Researcher: The target is the MmyB-like transcription regulator ligand binding domain-containing protein from Microbacterium sp. 1.5R, possibly just one domain of it. The site spans helices and loops, and the binder is a nanobody.

Target: MHAAIPALPEHDPAVVLTSRLDVVHANRRWSALHEPLIEDRNIARMVFLDPLASRFFVHRRHEQSDVVAALNDAASDAARRAEMQSLVEDLDAGNPDFRRLYAGPGLRPLRRDRYIVRHPQIGPLRFVRRTRQVGPYLLRVCTPTSETDRSLALLDLL

Starting nanobody: QVQLQESGGGLVQPGGSLRLSCAASGSNVDIKNIGWYRQDPGKGRELVALIKSDGETGYAGSVKGRFTISRDNAKNTVYLEMSSLKPEDTAVYYCNAAGRDAGRTYVFFWGQGTQVTVSS

Structure prediction before any mutation:
Amino acid sequence: MHAAIPALPEHDPAVVLTSRLDVVHANRRWSALHEPLIEDRNIARMVFLDPLASRFFVHRRHEQSDVVAALNDAASDAARRAEMQSLVEDLDAGNPDFRRLYAGPGLRPLRRDRYIVRHPQIGPLRFVRRTRQVGPYLLRVCTPTSETDRSLALLDLL
Amino acid sequence: QVQLQESGGGLVQPGGSLRLSCAASGSNVDIKNIGWYRQDPGKGRELVALIKSDGETGYAGSVKGRFTISRDNAKNTVYLEMSSLKPEDTAVYYCNAAGRDAGRTYVFFWGQGTQVTVSS
């Protein structure tokens, strides 16, 4: 069964993800924003494994916690856990903090909607990030704060 | 490893012109874009002009129509031709190259900078 892939807005950086955080489709601005990251086809890989992650994500620990929460939700039963096994193995092998977070006492609710990155060519960019479930997909939209709006146009040059 | 050498800066009167050059050397990097950035004292660097590997160019709004970026592949050099210069164009201008190394890592290289002063 194939569900329709959600449409993306044209202005704000936006991406459609699977439940295990694979990138299905992204608009040009989202792609330009994340281009410096090697692991750009999966958010968990970007946050845990990319060599630039510690410099790129201003609040990397919050991003790591959010990823772990999403992966635990996606692994709600044994069959889904099996589907995710190779990803979990790669994350565990590549980042010692992952296993500690994934096996920890529980996941705190994600309440923050701020997404702040330090783009190596543009500098800091600040967004209000919203994630919504649309059928089997997650639609994630990054709305620029007022100070970021002018810098957002620079993504179009990249 | 890539090294960038800027040249062409100097003192010029308002309305004047300058041509900056950025000569690139080195190997083992798939360069995706080369750009010019400028920096006022005490402030961050801002992107002025960019040329991508496919030849597409882009400009900050403050310089559009006055500055032109171009590339000479035979000389491995990127140029910034600046015309109708204004005092607010005074800054240190830096060349930057961005790309991926032979493995997979996104890498950035900066030149040492060249001073442009538009006054009197």

Modeller: All structures and binding outcomes here come from computation, not experiment. Numbering is sequential along each chain, rather than by an antibody scheme.

Researcher: What comes of mutating the nanobody's glycine 58 to threonine in CDR2, with arginine 100 to valine and tyrosine 106 to phenylalanine in CDR3?

Modeller: The candidate ranks far lower than the start and has no reliable placement. Originally, Arg100 forms a salt bridge with target Glu35 and hydrogen-bonds to its backbone, while Tyr106 rests against target Glu35 and Pro36. Valine cannot replace those arginine bonds, though any of the mutations could be responsible.

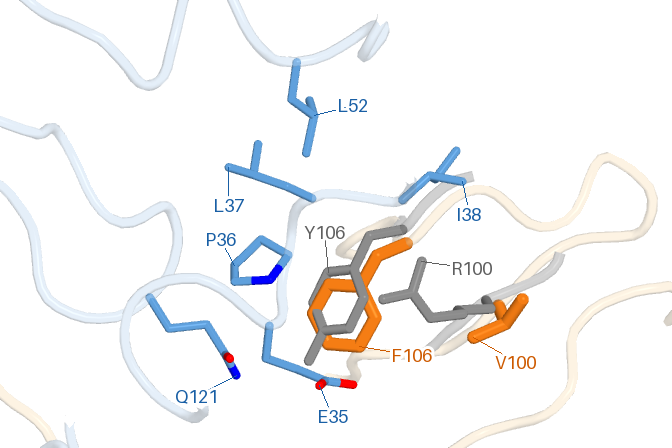
Tyrosine 106 to phenylalanine and arginine 100 to valine, overlaid on the earlier pose, with old side chains gray, new ones orange and target residues, including Glu35 and Pro36, blue. The close-ups each come from a single predicted structure, whose polar contacts are dashed; some don't hold up in repeat predictions, and the text doesn't count them.

Researcher: And asparagine 33 to lysine in CDR1, with glycine 103 to arginine in CDR3?

Modeller: This ranks higher and becomes the current lead. Position 33 trades a hydrogen bond to target Gln121 for a salt bridge with target Glu35, and binder Arg100 gains one with target Glu39. Arg103 makes no lasting contact, so lysine's charge pairing is the likelier explanation.

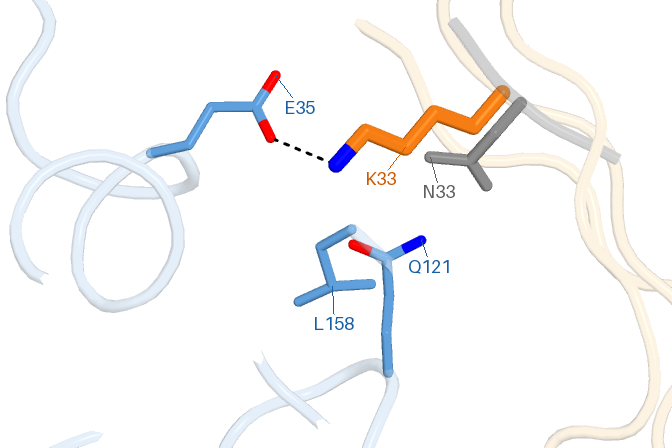
Asparagine 33 to lysine, beside target Glu35 and Gln121.

Researcher: What about lysine 33 to arginine, with threonine 105 to serine in CDR3?

Modeller: Together they are predicted to diminish binding. Arg33 keeps the salt bridge and also reaches target Gln121 and Leu158. However, Ser105 gives up threonine's contact with target Pro51, and binder Arg100 and Arg104 lose their bridges to target Glu39. Those losses may outweigh the local gain.

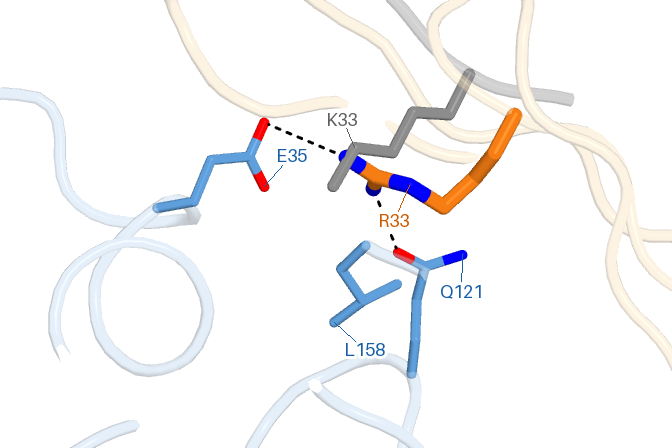
Lysine 33 to arginine, with target Glu35, Gln121 and Leu158.

Researcher: How does leucine 50 to isoleucine in CDR2 fare with arginine 100 to lysine?

Modeller: It ranks lower than the current lead. Position 50 shifts from target Leu158 to Leu157. Lys100 still pairs with target Glu39 but drops the hydrogen bond to Glu35's backbone, suggesting that arginine's branched tip supplies more than charge.

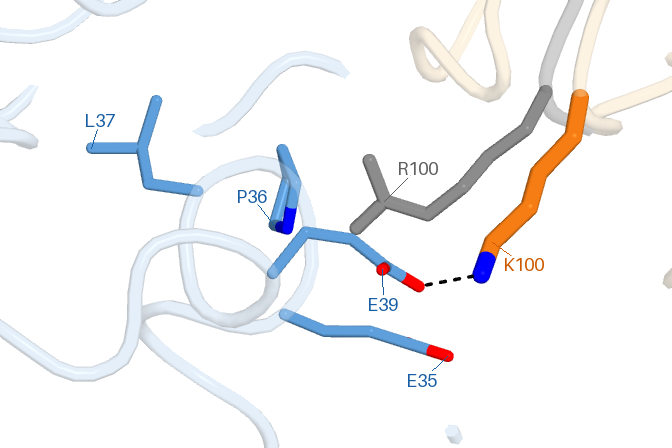
Arginine 100 to lysine, near target Glu35 and Glu39.

Researcher: Suppose CDR3 takes alanine 98 to tyrosine, arginine 104 to leucine and tyrosine 106 to phenylalanine?

Modeller: That candidate ranks far lower, with no dependable bound arrangement. Leucine cannot keep Arg104's salt bridge to target Glu39, and phenylalanine lacks the hydroxyl of Tyr106, which hydrogen-bonds to target Glu35. A bulky Tyr98 might also crowd target Gln121.

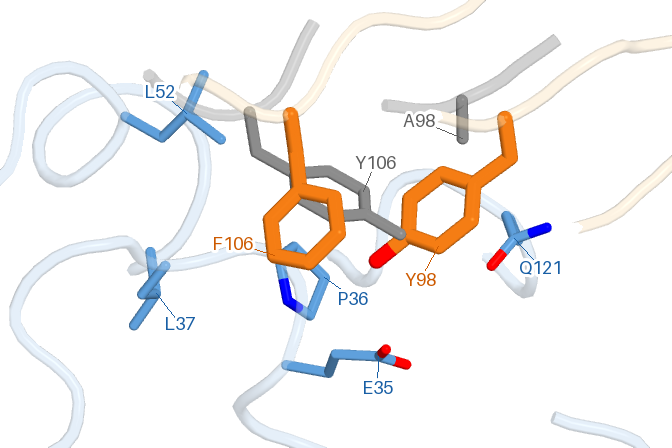
Tyrosine 106 to phenylalanine and alanine 98 to tyrosine, with target Glu35, Pro36 and Gln121.

Researcher: What of isoleucine 31 to phenylalanine in CDR1, glycine 58 to alanine, and phenylalanine 108 to asparagine in CDR3?

Modeller: They are predicted to boost binding, making this the current lead. Asn108 stays against target Pro120 and hydrogen-bonds to Gln121, which phenylalanine only leans on. Ala58's methyl meets target Leu157, while Phe31 has no stable contact. Binder Asn96 also gains a hydrogen bond to Gln121, although binder Tyr37 loses its bond to that residue's backbone. Amide pairing and added packing may both help.

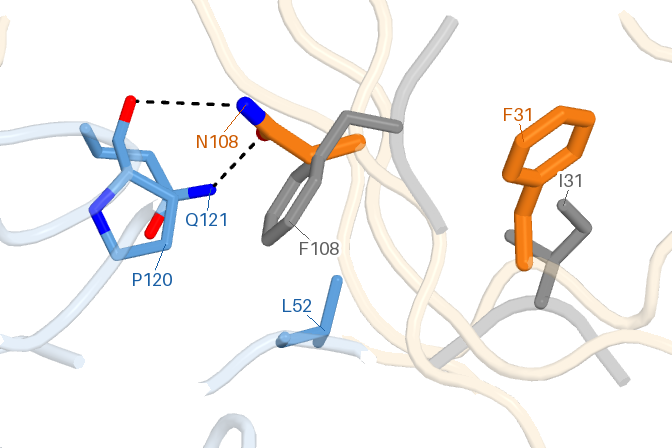
Phenylalanine 108 to asparagine and isoleucine 31 to phenylalanine, with target Pro120 and Gln121.

Researcher: And isoleucine 34 to threonine in CDR1, plus asparagine 108 to aspartate?

Modeller: The ranking is essentially unchanged, so the current lead stays. Asp108 keeps a hydrogen bond to target Gln121 and swaps packing against Pro120 for a salt bridge with target Arg55, perhaps an even trade. Neither residue at 34 steadily engages the target.

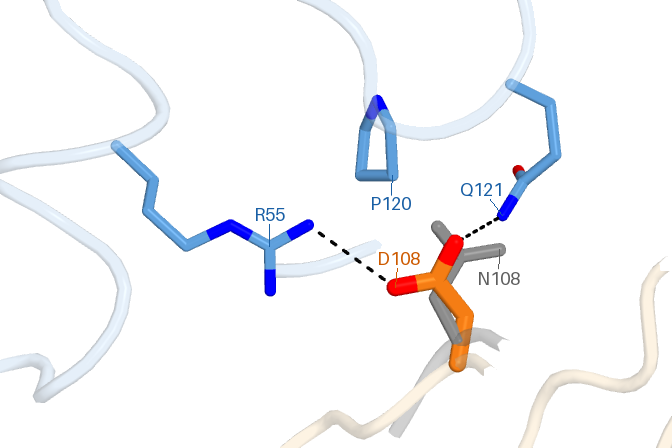
Asparagine 108 to aspartate, among target Arg55, Pro120 and Gln121.

Researcher: What happens with lysine 52 to leucine in CDR2 and arginine 100 to lysine?

Modeller: Predicted binding diminishes sharply, and the nanobody's position becomes uncertain. Lys52 sits near the like-charged target Arg28, but it also hydrogen-bonds to the backbone of target Leu158. Leucine removes that donor along with any repulsion, possibly compounding the loss of Arg100.

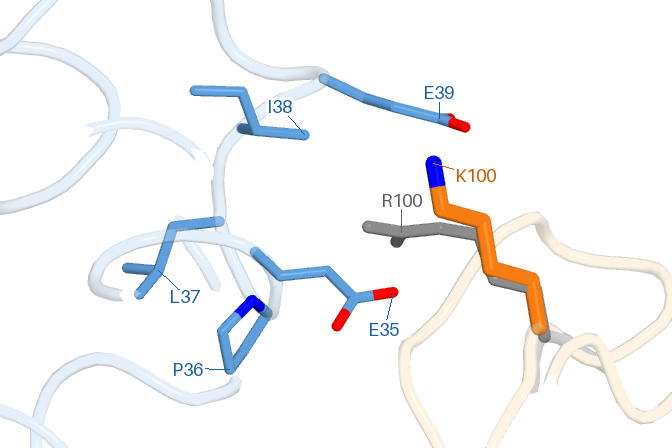
Arginine 100 to lysine, overlaid on the earlier pose near target Glu35 and Glu39.

Researcher: How about alanine 98 to serine with threonine 105 to isoleucine?

Modeller: This candidate ranks higher and takes over as the current lead. Ile105 settles against target Pro51, which Thr105 only grazes in the preceding lead. Ser98, like alanine, hardly reaches target Gln121. A larger hydrophobic side chain against the proline ring plausibly explains the gain, though neither mutation appears alone.

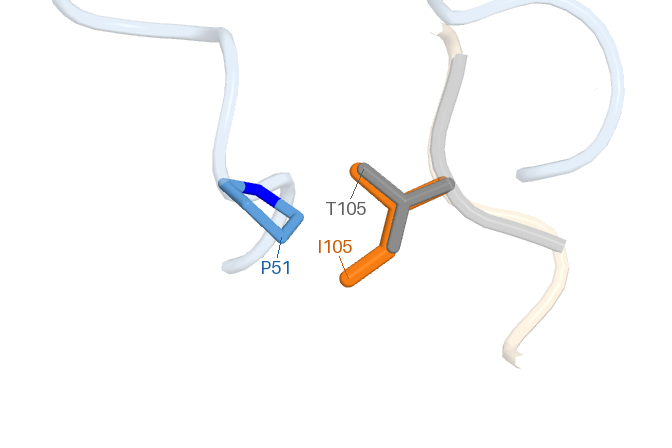
Threonine 105 to isoleucine, beside target Pro51.

Researcher: Take lysine 52 to proline and tyrosine 59 to leucine in CDR2, with asparagine 108 to glutamate.

Modeller: The result ranks far lower, and no trustworthy complex emerges. Proline cannot donate Lys52's hydrogen bond and may distort the loop. Glutamate's side chain cannot donate to target Pro120's backbone, with which Asn108 now bonds. Tyr59 only skims target Leu157, so its part is unclear.

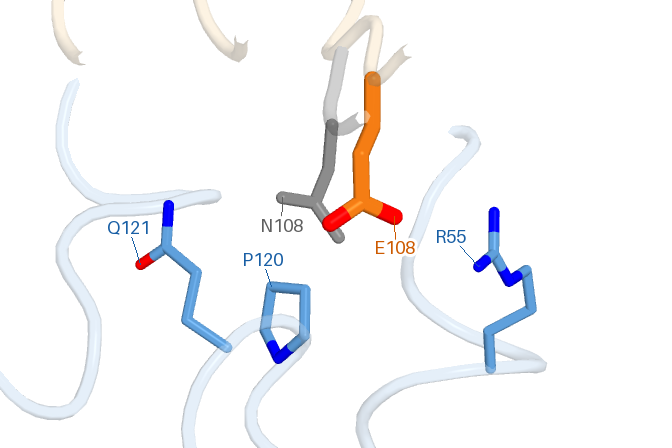
Asparagine 108 to glutamate, with target Arg55, Pro120 and Gln121.

Researcher: What do asparagine 96 to methionine and asparagine 108 to tryptophan do in CDR3?

Modeller: They are expected to diminish binding. Met96 lies against target Pro120 and Gln121, and Trp108 against target Leu52, Arg55 and Pro120. But the asparagines' hydrogen bonds disappear, and binder Trp110 loses contact with Gln121. Bulk seems a poor substitute for polar pairing here.

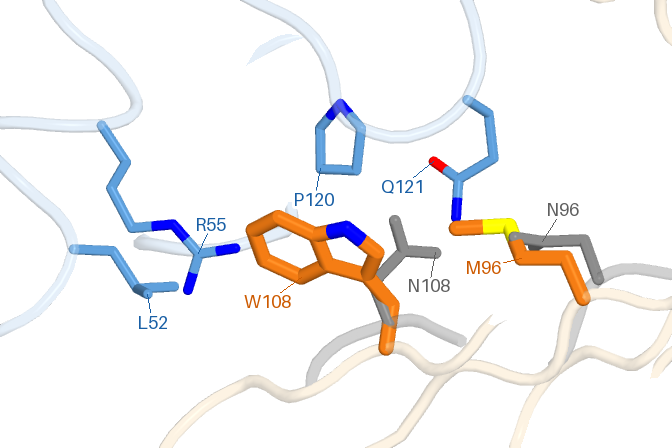
Asparagine 108 to tryptophan and asparagine 96 to methionine, around target Pro120 and Gln121.

Researcher: And tyrosine 59 to glycine with arginine 100 to tyrosine?

Modeller: That ranks far lower than the current lead. Arg100 bonds to the backbones of target Glu35 and Pro36 and pairs with Glu39, whereas Tyr100 merely rests on target Ile38. Binder Arg104 loses its Glu39 bridge too. Position 59 remains peripheral, so the lost polar network is the likelier cause.

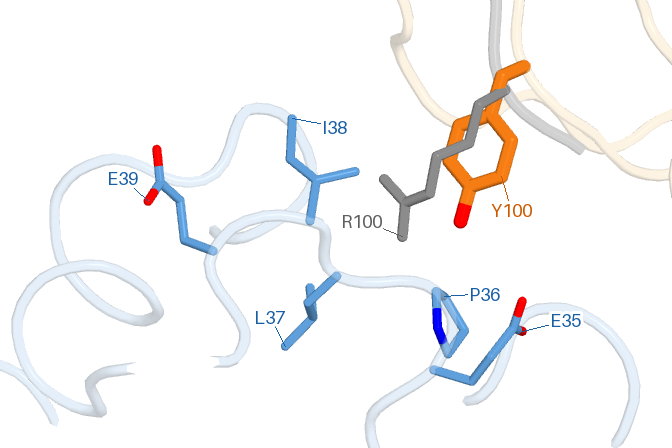
Arginine 100 to tyrosine, near target Glu35, Ile38 and Glu39.

Researcher: What about tyrosine 59 to arginine with arginine 100 to lysine?

Modeller: The pair is predicted to diminish binding greatly. Arg59 scarcely meets the target, and Lys100 lies against target Ile38 without arginine's bonds. Binder Tyr106 and Asn108 also lose some packing. Lysine retains the Glu39 bridge in an earlier candidate, so its behaviour apparently depends on the surrounding sequence.

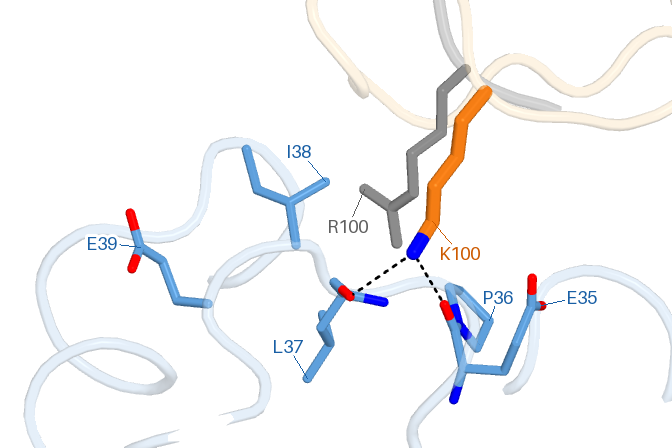
Arginine 100 to lysine, with target Glu35, Ile38 and Glu39.

Researcher: Where do lysine 52 to methionine, tyrosine 59 to tryptophan and tyrosine 106 to aspartate rank?

Modeller: Far lower, without a credible binding geometry. In the current lead, Tyr106 spans target Glu35, Pro36, Leu52 and Pro120 and hydrogen-bonds to Gln121. Aspartate would remove that ring and bring negative charge near Glu35, while methionine would forfeit Lys52's hydrogen bond.

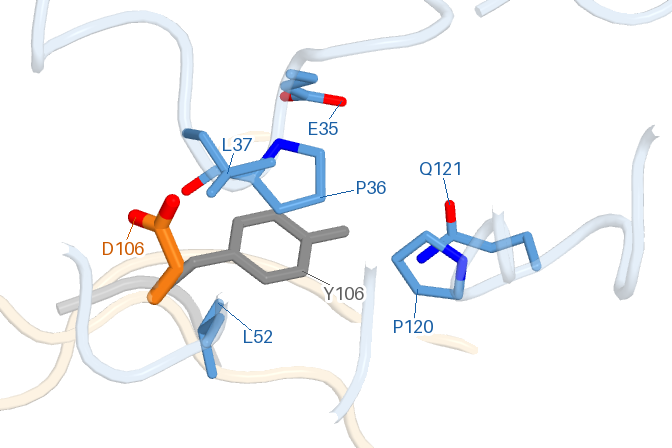
Tyrosine 106 to aspartate, overlaid on the earlier pose among target Glu35, Pro36 and Pro120.

Researcher: And leucine 50 to asparagine with tyrosine 106 to leucine?

Modeller: This candidate ranks far lower, its placement unresolved. Polar asparagine probably suits target Leu158 less well than Leu50 does, and Leu106 offers neither tyrosine's flat ring nor its hydroxyl. The two effects cannot be separated.

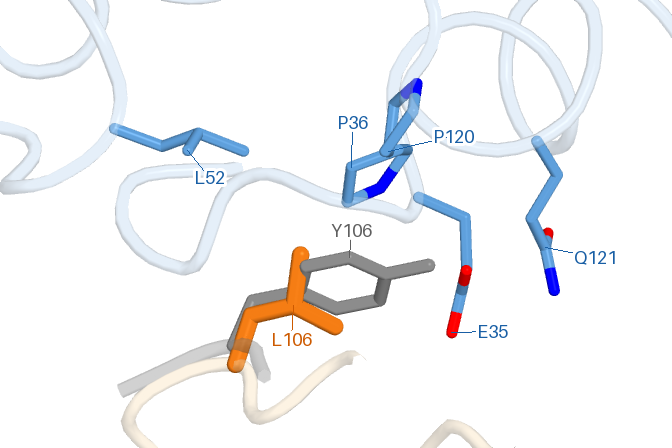
Tyrosine 106 to leucine, with target Glu35, Pro36 and Gln121.

Researcher: Which design is best overall?

Modeller: The one combining isoleucine 31 to phenylalanine, asparagine 33 to lysine, glycine 58 to alanine, alanine 98 to serine, glycine 103 to arginine, threonine 105 to isoleucine and phenylalanine 108 to asparagine. It ranks far higher than the start, with a confidently predicted interface.

Final nanobody: QVQLQESGGGLVQPGGSLRLSCAASGSNVDFKKIGWYRQDPGKGRELVALIKSDGETAYAGSVKGRFTISRDNAKNTVYLEMSSLKPEDTAVYYCNASGRDARRIYVNFWGQGTQVTVSS

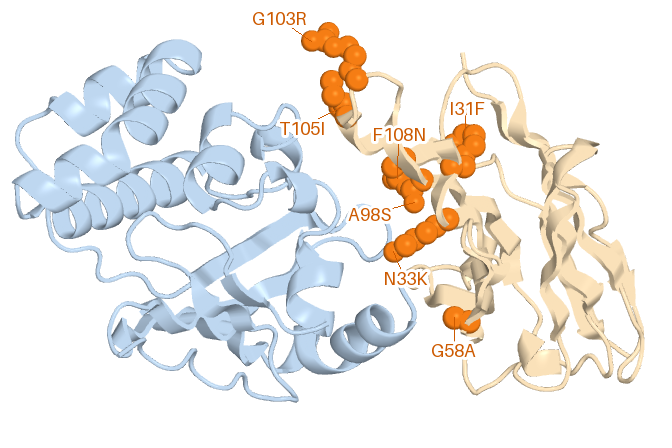
The final complex, with the target pale blue, the binder pale orange and side chains that differ from the start as orange spheres.

Researcher: So what does this target want from a binder?

Modeller: The predictions favor positive side chains facing target Glu35 and Glu39, supplied by binder Lys33, Arg100 and Arg104. Around target Pro120 and Gln121, they favor compact hydrogen-bonding residues at binder positions 96 and 108, with Tyr106 linking this patch to the acidic one. Hydrophobic contacts complete the interface: binder Ile105 on target Pro51, binder Leu47 and Ala58 on target Leu157, and binder Leu50 on target Leu158.

They disfavor bulk at 96 and 108 together, and replacing binder Leu50, Lys52, Arg100 or Tyr106, even with a similar residue. Every candidate combines mutations, so these preferences for individual positions remain inferences.